The target is a phosphate ABC transporter substrate-binding protein from uncultured Pseudoteredinibacter sp.

Target sequence: MFKKLSLIAATIAAFSSSACFADLAVITHPSASINASKAEVSALFLGKSKSLGGQKLTPIDQEEGSPSRDQFYQLLSNKNPSQLNAYWARIVFTGKGQPPKALMDDSEVKEFVASNTDSIAYIDSGEVDDSVKVIMTVK

Starting nanobody, numbered sequentially along the chain: QVQLQESGGGLVQAGGSLRLSCAASGSISSNYLMGWYRQAPGKQRELVAVILGEFIKYADSVKGRFTISRDNAKNTVYLQMDSLRPEDTAVYYCNALHIFRRDANYWGQGTQVTVSS

Predicted starting complex, target first:
């Protein structure tokens, strides 16, 4: 009488990866004094307005593939990369505007904003330092 | 760099159909506005259709008769042309425009479509 005992007790520690959004900081030059809502910031970056809190500000985007870019547009505009591309395709094709100038990453846009008084950008909150002013944090 | 090659042109009777293909060398990723334009002899090049994701636009003269589609996995854009008319006779060009880098704008060499009455 042969008993085959094949008990593989696999303890699978299931790590549930919750999708967490990194905190983003919307930044300006330290000399700026601006109050704005998320909707107003979104409108500026989508080219629907040219000013924020009564000041003309130049939005500085990040290039495609930047994690901060994808998070920013998802959090503020409810647009994934495909939806953002279709939005800009319509605007570009109809001649109603063009996308903001883009720099490579958090570091480049932070450096630009630190040196340009009329600019606004977004970076990972962990990248913030004294060279820039945070006007809001987005979760 | 993107190189575009059109195919599928030819001679067809009025009321007939053709399907044009535009194969791209290199990736025509989701950030390219792809399109078909046409030019009849002695006329300016004119829009036929453009596509990027859910954004699709047709010229009024072809709406309801032509269908643009795109297969990013095959790097290919198609133009299905139905109910063809003699006035559709032209050289058809494929275009790829990067929506964030306007200096990245590429054209194919064109394929002739001739619709006889």
């Amino acid at each position: 009488m042969f008993k085959k005992l094949s008990l593989i007790a696999a303890t699978i520690a299931a790590f549930s990866s919750s999708a967490c959004f990194a905190d983003l900081a919307v930044i300006t030059h330290p000399s700026a004094s601006i109050n704005a809502s998320k909707a107003e910031v979104s409108a500026l970056f989508l080219g629907k307005s040219k000013s924020l809190g009564g000041q003309k500000l130049t939005p500085i985007d990040q290039e495609e593939g930047s994690p901060s870019r994808d998070q920013f547009y998802q959090l503020l505009s409810n647009k994934n990369p495909s939806q953002l591309n279709a939005y800009w395709a319509r605007i570009v094709f109809t001649g109603k505007g063009q996308p903001p100038k883009a720099l490579m990453d958090d570091s480049e846009v932070k450096e630009f904003v630190a040196s340009n008084t009329d600019s606004i950008a977004y970076i990972d909150s962990g990248e913030v330092d004294d060279s820039v002013k945070v006007i809001m944090t987005v979760k | 760099q993107v190189q575009l090659q059109e195919s599928g042109g030819g001679l067809v009777q009025a009321g007939g159909s053709l399907r044009l293909s535009c194969a791209a060398s290199g990736s025509i990723s989701s950030n390219y506005l792809m399109g078909w334009y046409r030019q009849a002899p002695g006329k300016q090049r004119e829009l036929v259709a453009v596509i990027l994701g859910e954004f699709i636009k047709y010229a009024d003269s072809v709406k309801g008769r032509f269908t643009i589609s795109r297969d990013n996995a095959k790097n290919t854009v198609y133009l299905q042309m139905d109910s063809l008319r003699p006035e559709d006779t032209a050289v058809y060009y494929c275009n790829a425009l990067h929506i964030f880098r306007r200096d990245a704008n590429y054209w194919g060499q064109g394929t002739q479509v001739t619709v006889s009455s």

All structures and binding effects described here were computed rather than measured.

Round 1 introduced F100M in the binder's CDR3, and predicted affinity fell sharply relative to the reference, the best design so far, which was then the starting nanobody. Phe100 had rested against the target's Glu64, Asn85, Trp88 and Pro99. Methionine kept only Trp88 and Pro99, suggesting that a flexible chain filled this site less well than a flat ring. Elsewhere, binder Arg102 settled against target Gln98, while binder Phe55 lost touch with target Ala86.

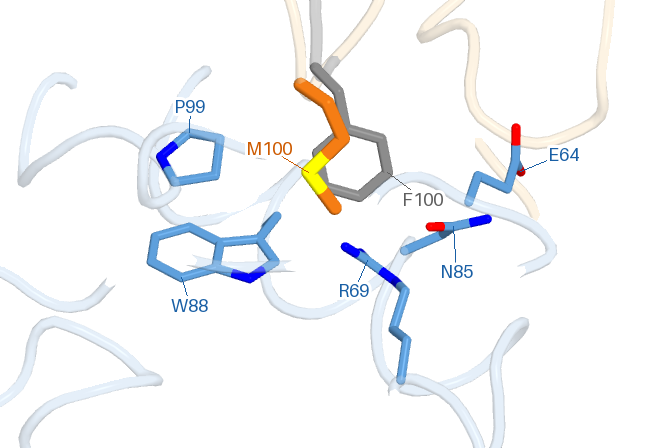
F100M, with the old side chain in gray, the new one in orange, and target residues Glu64, Arg69, Asn85, Trp88 and Pro99 in blue. Throughout, dashed lines are the polar contacts of just the one model drawn; the text counts only contacts that most of the models share.

Following F100L in round 2, the binder was predicted to bind much more weakly. Leucine retained only the contact with target Pro99. Hydrophobicity alone apparently could not replace the ring's breadth and reach.

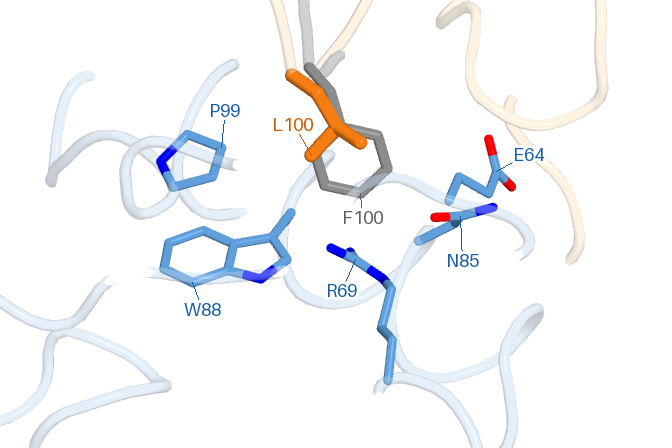
F100L beside target Glu64, Arg69, Asn85, Trp88 and Pro99.

In round 3, R102K in CDR3 left the modelled complex about as stable as before. Arg102 had leaned on target Val92 and hydrogen-bonded to Gln98, whereas lysine only grazed Gln98. Binder Ser30 gained a hydrogen bond to target Asn85, so either this compensated or the arginine's contacts were worth little. The reference stayed unchanged.

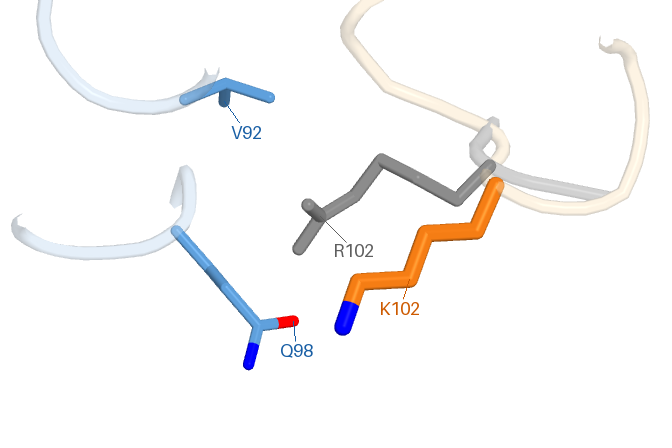
R102K with target Val92 and Gln98.

The F55L variant of round 4, altered in CDR2, was expected to bind far more weakly than the reference. Phe55 had lain across a helical target surface formed by Ala86, Ala89, Arg90 and Phe93. Small alanines leave room for a ring, which can also nestle against arginine and phenylalanine side chains. With leucine, the binder could not be placed reliably, so its new contacts were unknown.

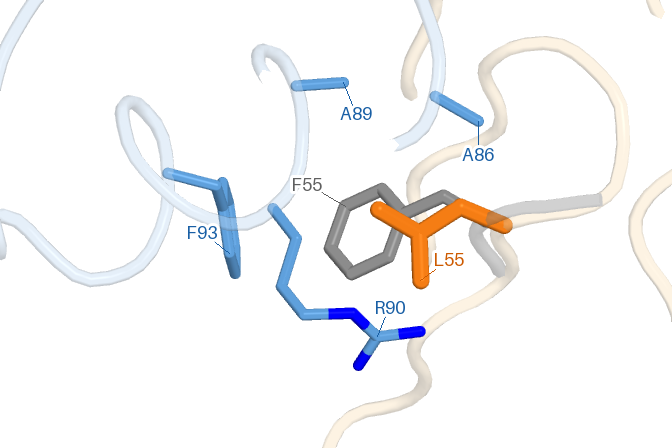
F55L laid onto the reference pose, with target Ala86, Ala89, Arg90 and Phe93.

Round 5 made I99L in CDR3, and predicted affinity decreased. Leucine preserved isoleucine's contacts with target Asn85 and Ala89 and added Trp88, while binder Asn31 gained a hydrogen bond to Asn85. These contacts did not explain the loss, although isoleucine's branching near the backbone may have suited the loop better.

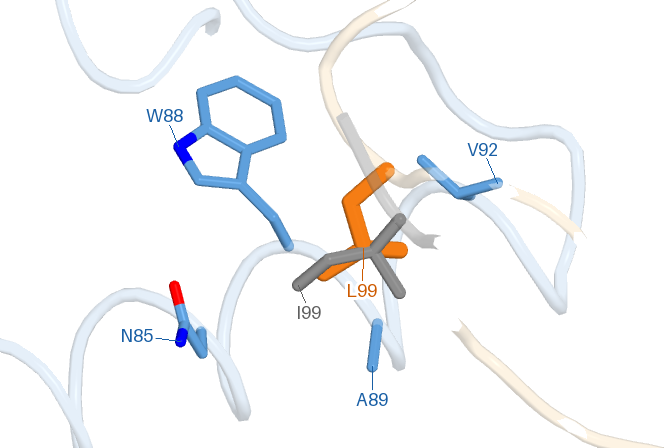
I99L among target Asn85, Trp88, Ala89 and Val92.

After F55I in round 6, computed binding was far weaker. Phenylalanine's fit over the target helix gave way to an uncertain binding arrangement. Like leucine, isoleucine is greasy but lacks a flat face, which probably mattered here.

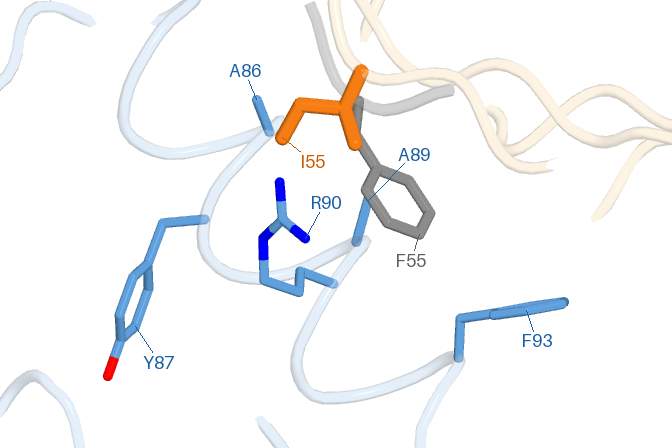
F55I superimposed on the reference pose, near target Ala86, Tyr87, Ala89, Arg90 and Phe93.

In round 7, F100V greatly destabilized the predicted complex. No dependable binding geometry emerged, and valine was presumably too short to span the space from target Asn85 to Trp88 and Pro99, as the ring had.

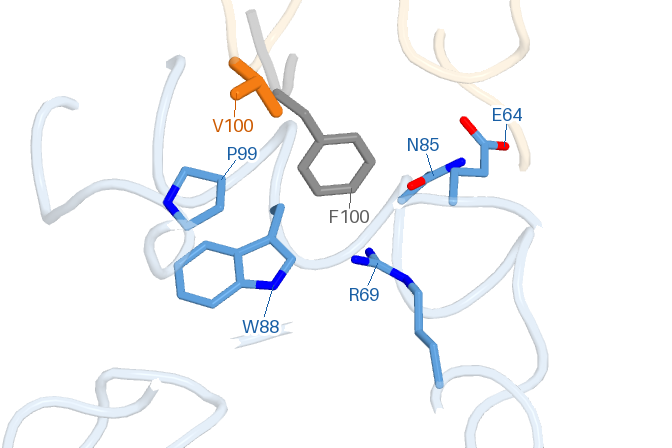
F100V with target Glu64, Arg69, Asn85, Trp88 and Pro99.

Round 8's F55K variant was expected to show much weaker binding than the reference, and its position on the target was unresolved. Lysine removed the ring and would have brought a positive charge near target Arg90, both plausible liabilities.

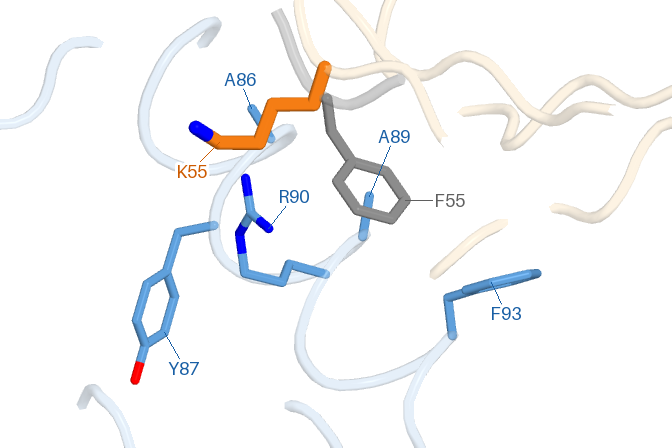
F55K overlaid on the reference pose, beside target Ala86, Tyr87, Ala89, Arg90 and Phe93.

Round 9 tested F55S, and predicted affinity dropped steeply. Again the model offered no trustworthy placement. Small, polar serine could have covered little of the target surface that phenylalanine had occupied.

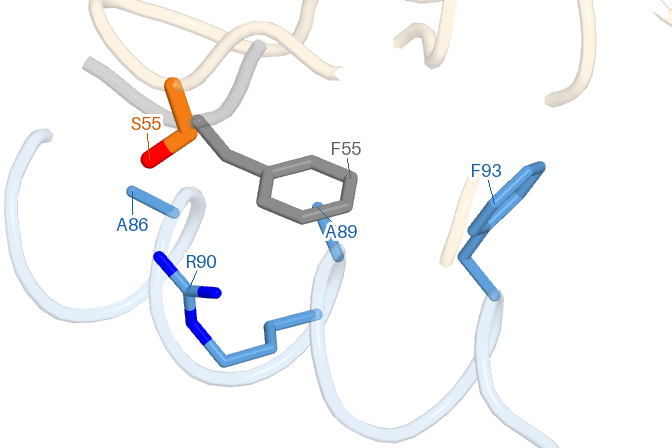
F55S placed in the reference pose, with target Ala86, Ala89, Arg90 and Phe93.

Following R102N in round 10, the binder was predicted to bind about as strongly as before. Asparagine gave up the contact with target Val92 and the hydrogen bond to Gln98, which it merely brushed. With no new contact to compensate, this suggested that neither arginine's length nor its charge was important. The starting design remained the reference.

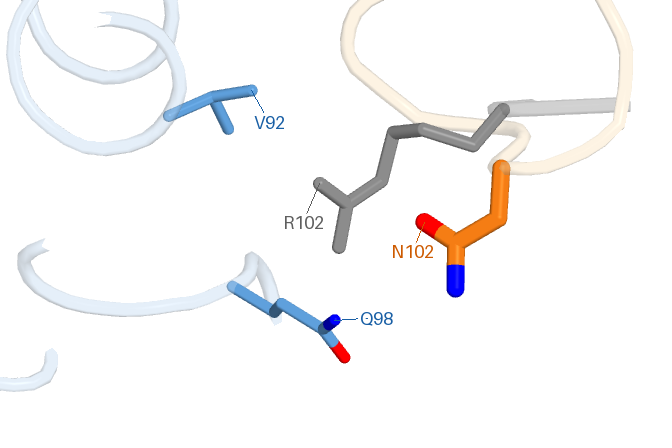
R102N near target Val92 and Gln98.

In round 11, L52N in CDR2 stabilized the modelled complex. Leu52 had sat against target Asn85 and Ala89. Asparagine stayed against Ala89 and hydrogen-bonded to the backbone of Ala86, so an amide of similar size apparently used a polar partner that leucine could not. Binder Ser30 also gained a hydrogen bond to Asn85, and binder Ile99 reached Trp88, so the benefit may have been spread across the loops. This variant became the reference.

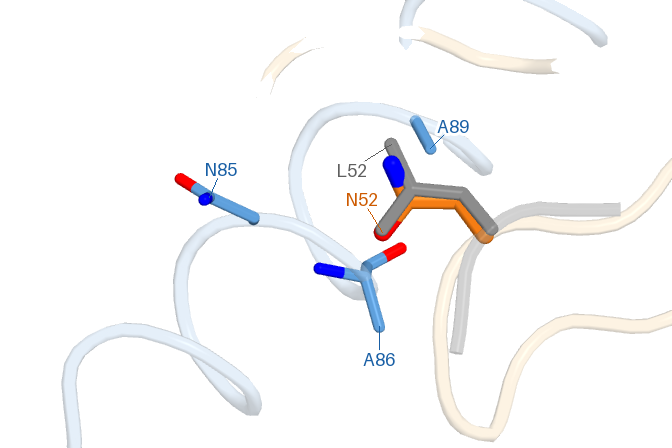
L52N with target Asn85, Ala86 and Ala89.

The E54D variant of round 12 was expected to bind on par with the new reference. Glu54, in CDR2, had only skimmed target Gln83 and Ala86, and the shorter aspartate skimmed just Ala86. Trimming a peripheral side chain while keeping its charge seemed to matter little, and the mutation was not retained.

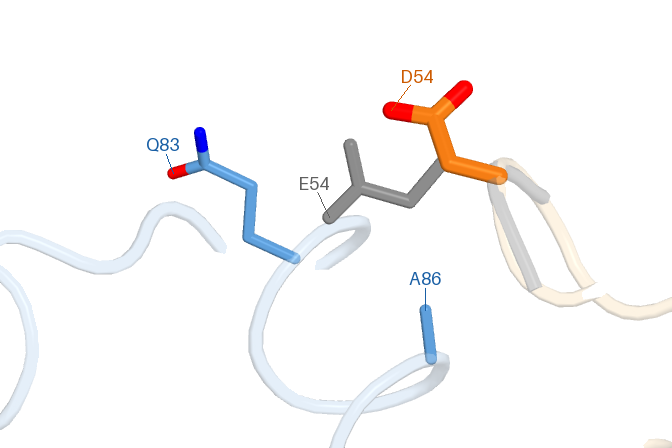
E54D beside target Gln83 and Ala86.

Round 13 introduced R102P, and predicted affinity roughly matched the reference. Arginine's hydrogen bond to target Gln98 disappeared and proline made no lasting contact, while binder Asn52 moved against target Asn85. Tolerance of even proline reinforced the view that position 102 contributed little. The mutation was not carried forward.

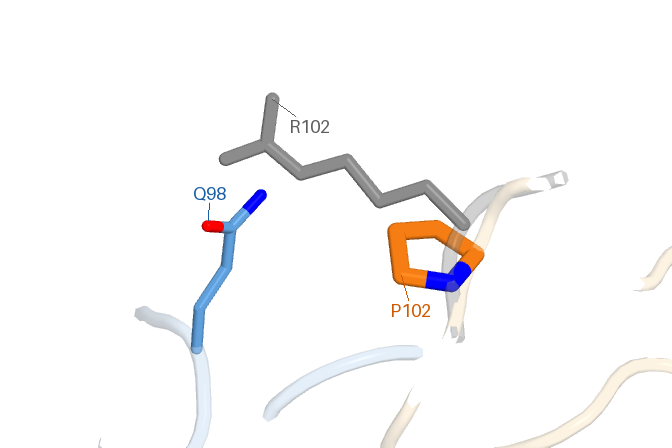
R102P near target Gln98.

With F55H in round 14, the binder was predicted to bind far more weakly, and no reliable pose replaced the one that had set Phe55 against the target helix. Histidine is aromatic but smaller and more polar, so the site seemed to need a large, hydrophobic ring specifically.

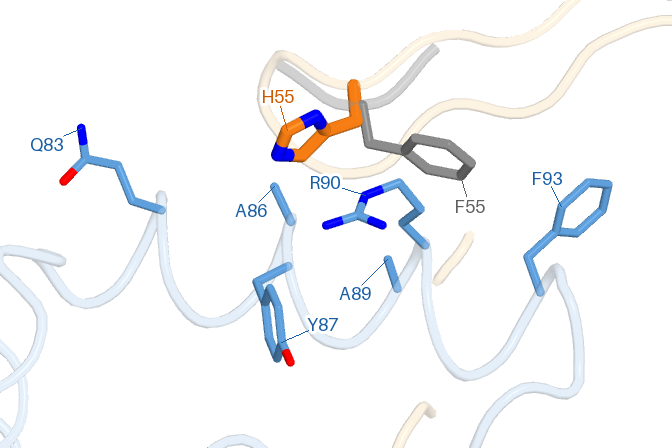
F55H laid onto the reference pose, among target Gln83, Ala86, Tyr87, Ala89, Arg90 and Phe93.

Round 15 revisited F100M, now alongside Asn52, and it destabilized the computed complex, though by a smaller margin than in round 1. In this reference, Phe100 touched target Asn85, Trp88 and Pro99. Methionine again lost Asn85, consistent with a preference for a ring in both backgrounds.

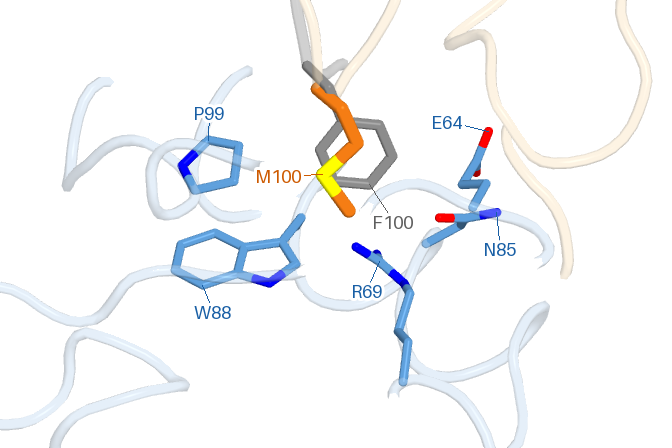
F100M in the Asn52 background, with target Glu64, Arg69, Asn85, Trp88 and Pro99.

The L97P variant of round 16, altered in CDR3, was expected to bind more weakly than the reference. Leu97 had made only glancing contact with target Val92, and proline made no consistent contact. Binder Arg102 also lost its hydrogen bond to Gln98, but earlier rounds had shown that bond to be dispensable. More likely, proline's constrained backbone disturbed the loop that presented Ile99 and Phe100.

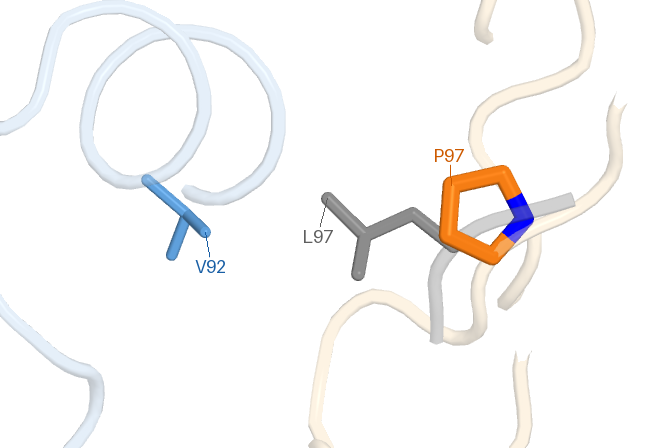
L97P beside target Val92.

Round 17 made F100Y, and predicted affinity increased relative to the reference. Tyrosine preserved the ring's packing against target Trp88 and Pro99 and formed hydrogen bonds to Arg69 and Asn85, while binder Asn52 came to rest against Asn85. The added hydroxyl probably engaged the polar rim of the site without sacrificing the aromatic fit that methionine, leucine and valine had lacked. This mutation was kept.

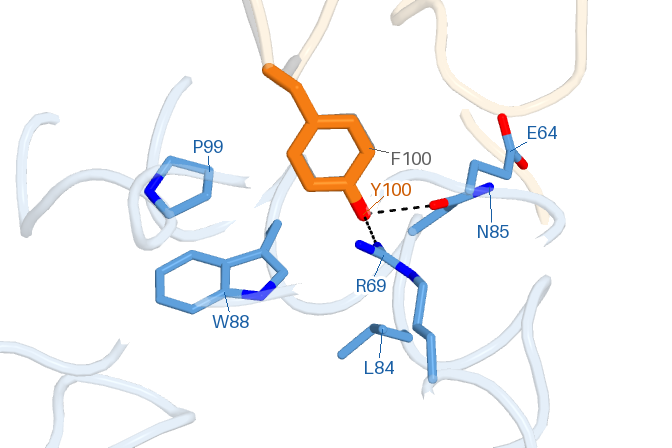
F100Y among target Glu64, Arg69, Leu84, Asn85, Trp88 and Pro99.

The best design overall combined L52N and F100Y. It was predicted to bind far more strongly than the starting nanobody, with a confidently modelled interface.

Final sequence: QVQLQESGGGLVQAGGSLRLSCAASGSISSNYLMGWYRQAPGKQRELVAVINGEFIKYADSVKGRFTISRDNAKNTVYLQMDSLRPEDTAVYYCNALHIYRRDANYWGQGTQVTVSS

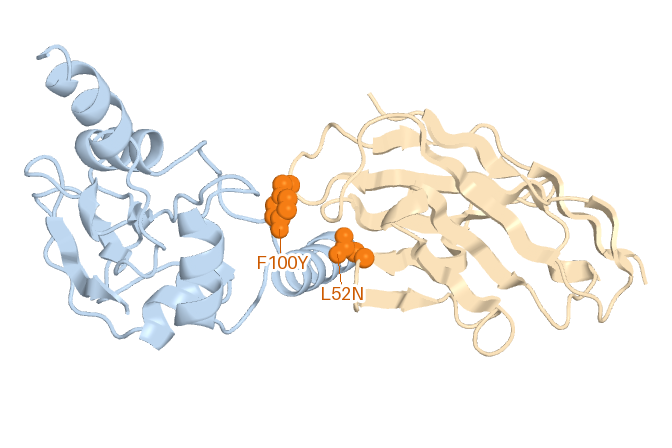
The whole final complex, with the target in pale blue, the binder in pale orange, and the mutated side chains Asn52 and Tyr100 as orange spheres.

For this target, the predictions favored a binder with aromatic anchors on either side of the helix bearing Asn85 to Phe93. Binder position 55 needed phenylalanine over target Ala86, Ala89, Arg90 and Phe93. Position 100 did best with tyrosine, lying against Trp88 and Pro99 and hydrogen-bonding to Arg69 and Asn85. Between them, asparagine was preferred at 52, where it bonded to the Ala86 backbone, and isoleucine at 99, against Asn85, Trp88 and Ala89.

Binder Leu33, Leu47, Val50 and Lys57 surrounded target Phe93, while binder Ser30 and Asn31 hydrogen-bonded to target Asn85 and Glu64, respectively. None of these was mutated, so their individual value remained untested. Binder position 102 accepted varied side chains, and 54 accepted a shorter acid, without a predicted gain.

The predictions argued against non-aromatic side chains at either anchor, histidine at 55, leucine at 99 and proline at 97. They favored keeping the hydrophobic rings in place and adding hydrogen-bonding groups where the target offered a nearby partner.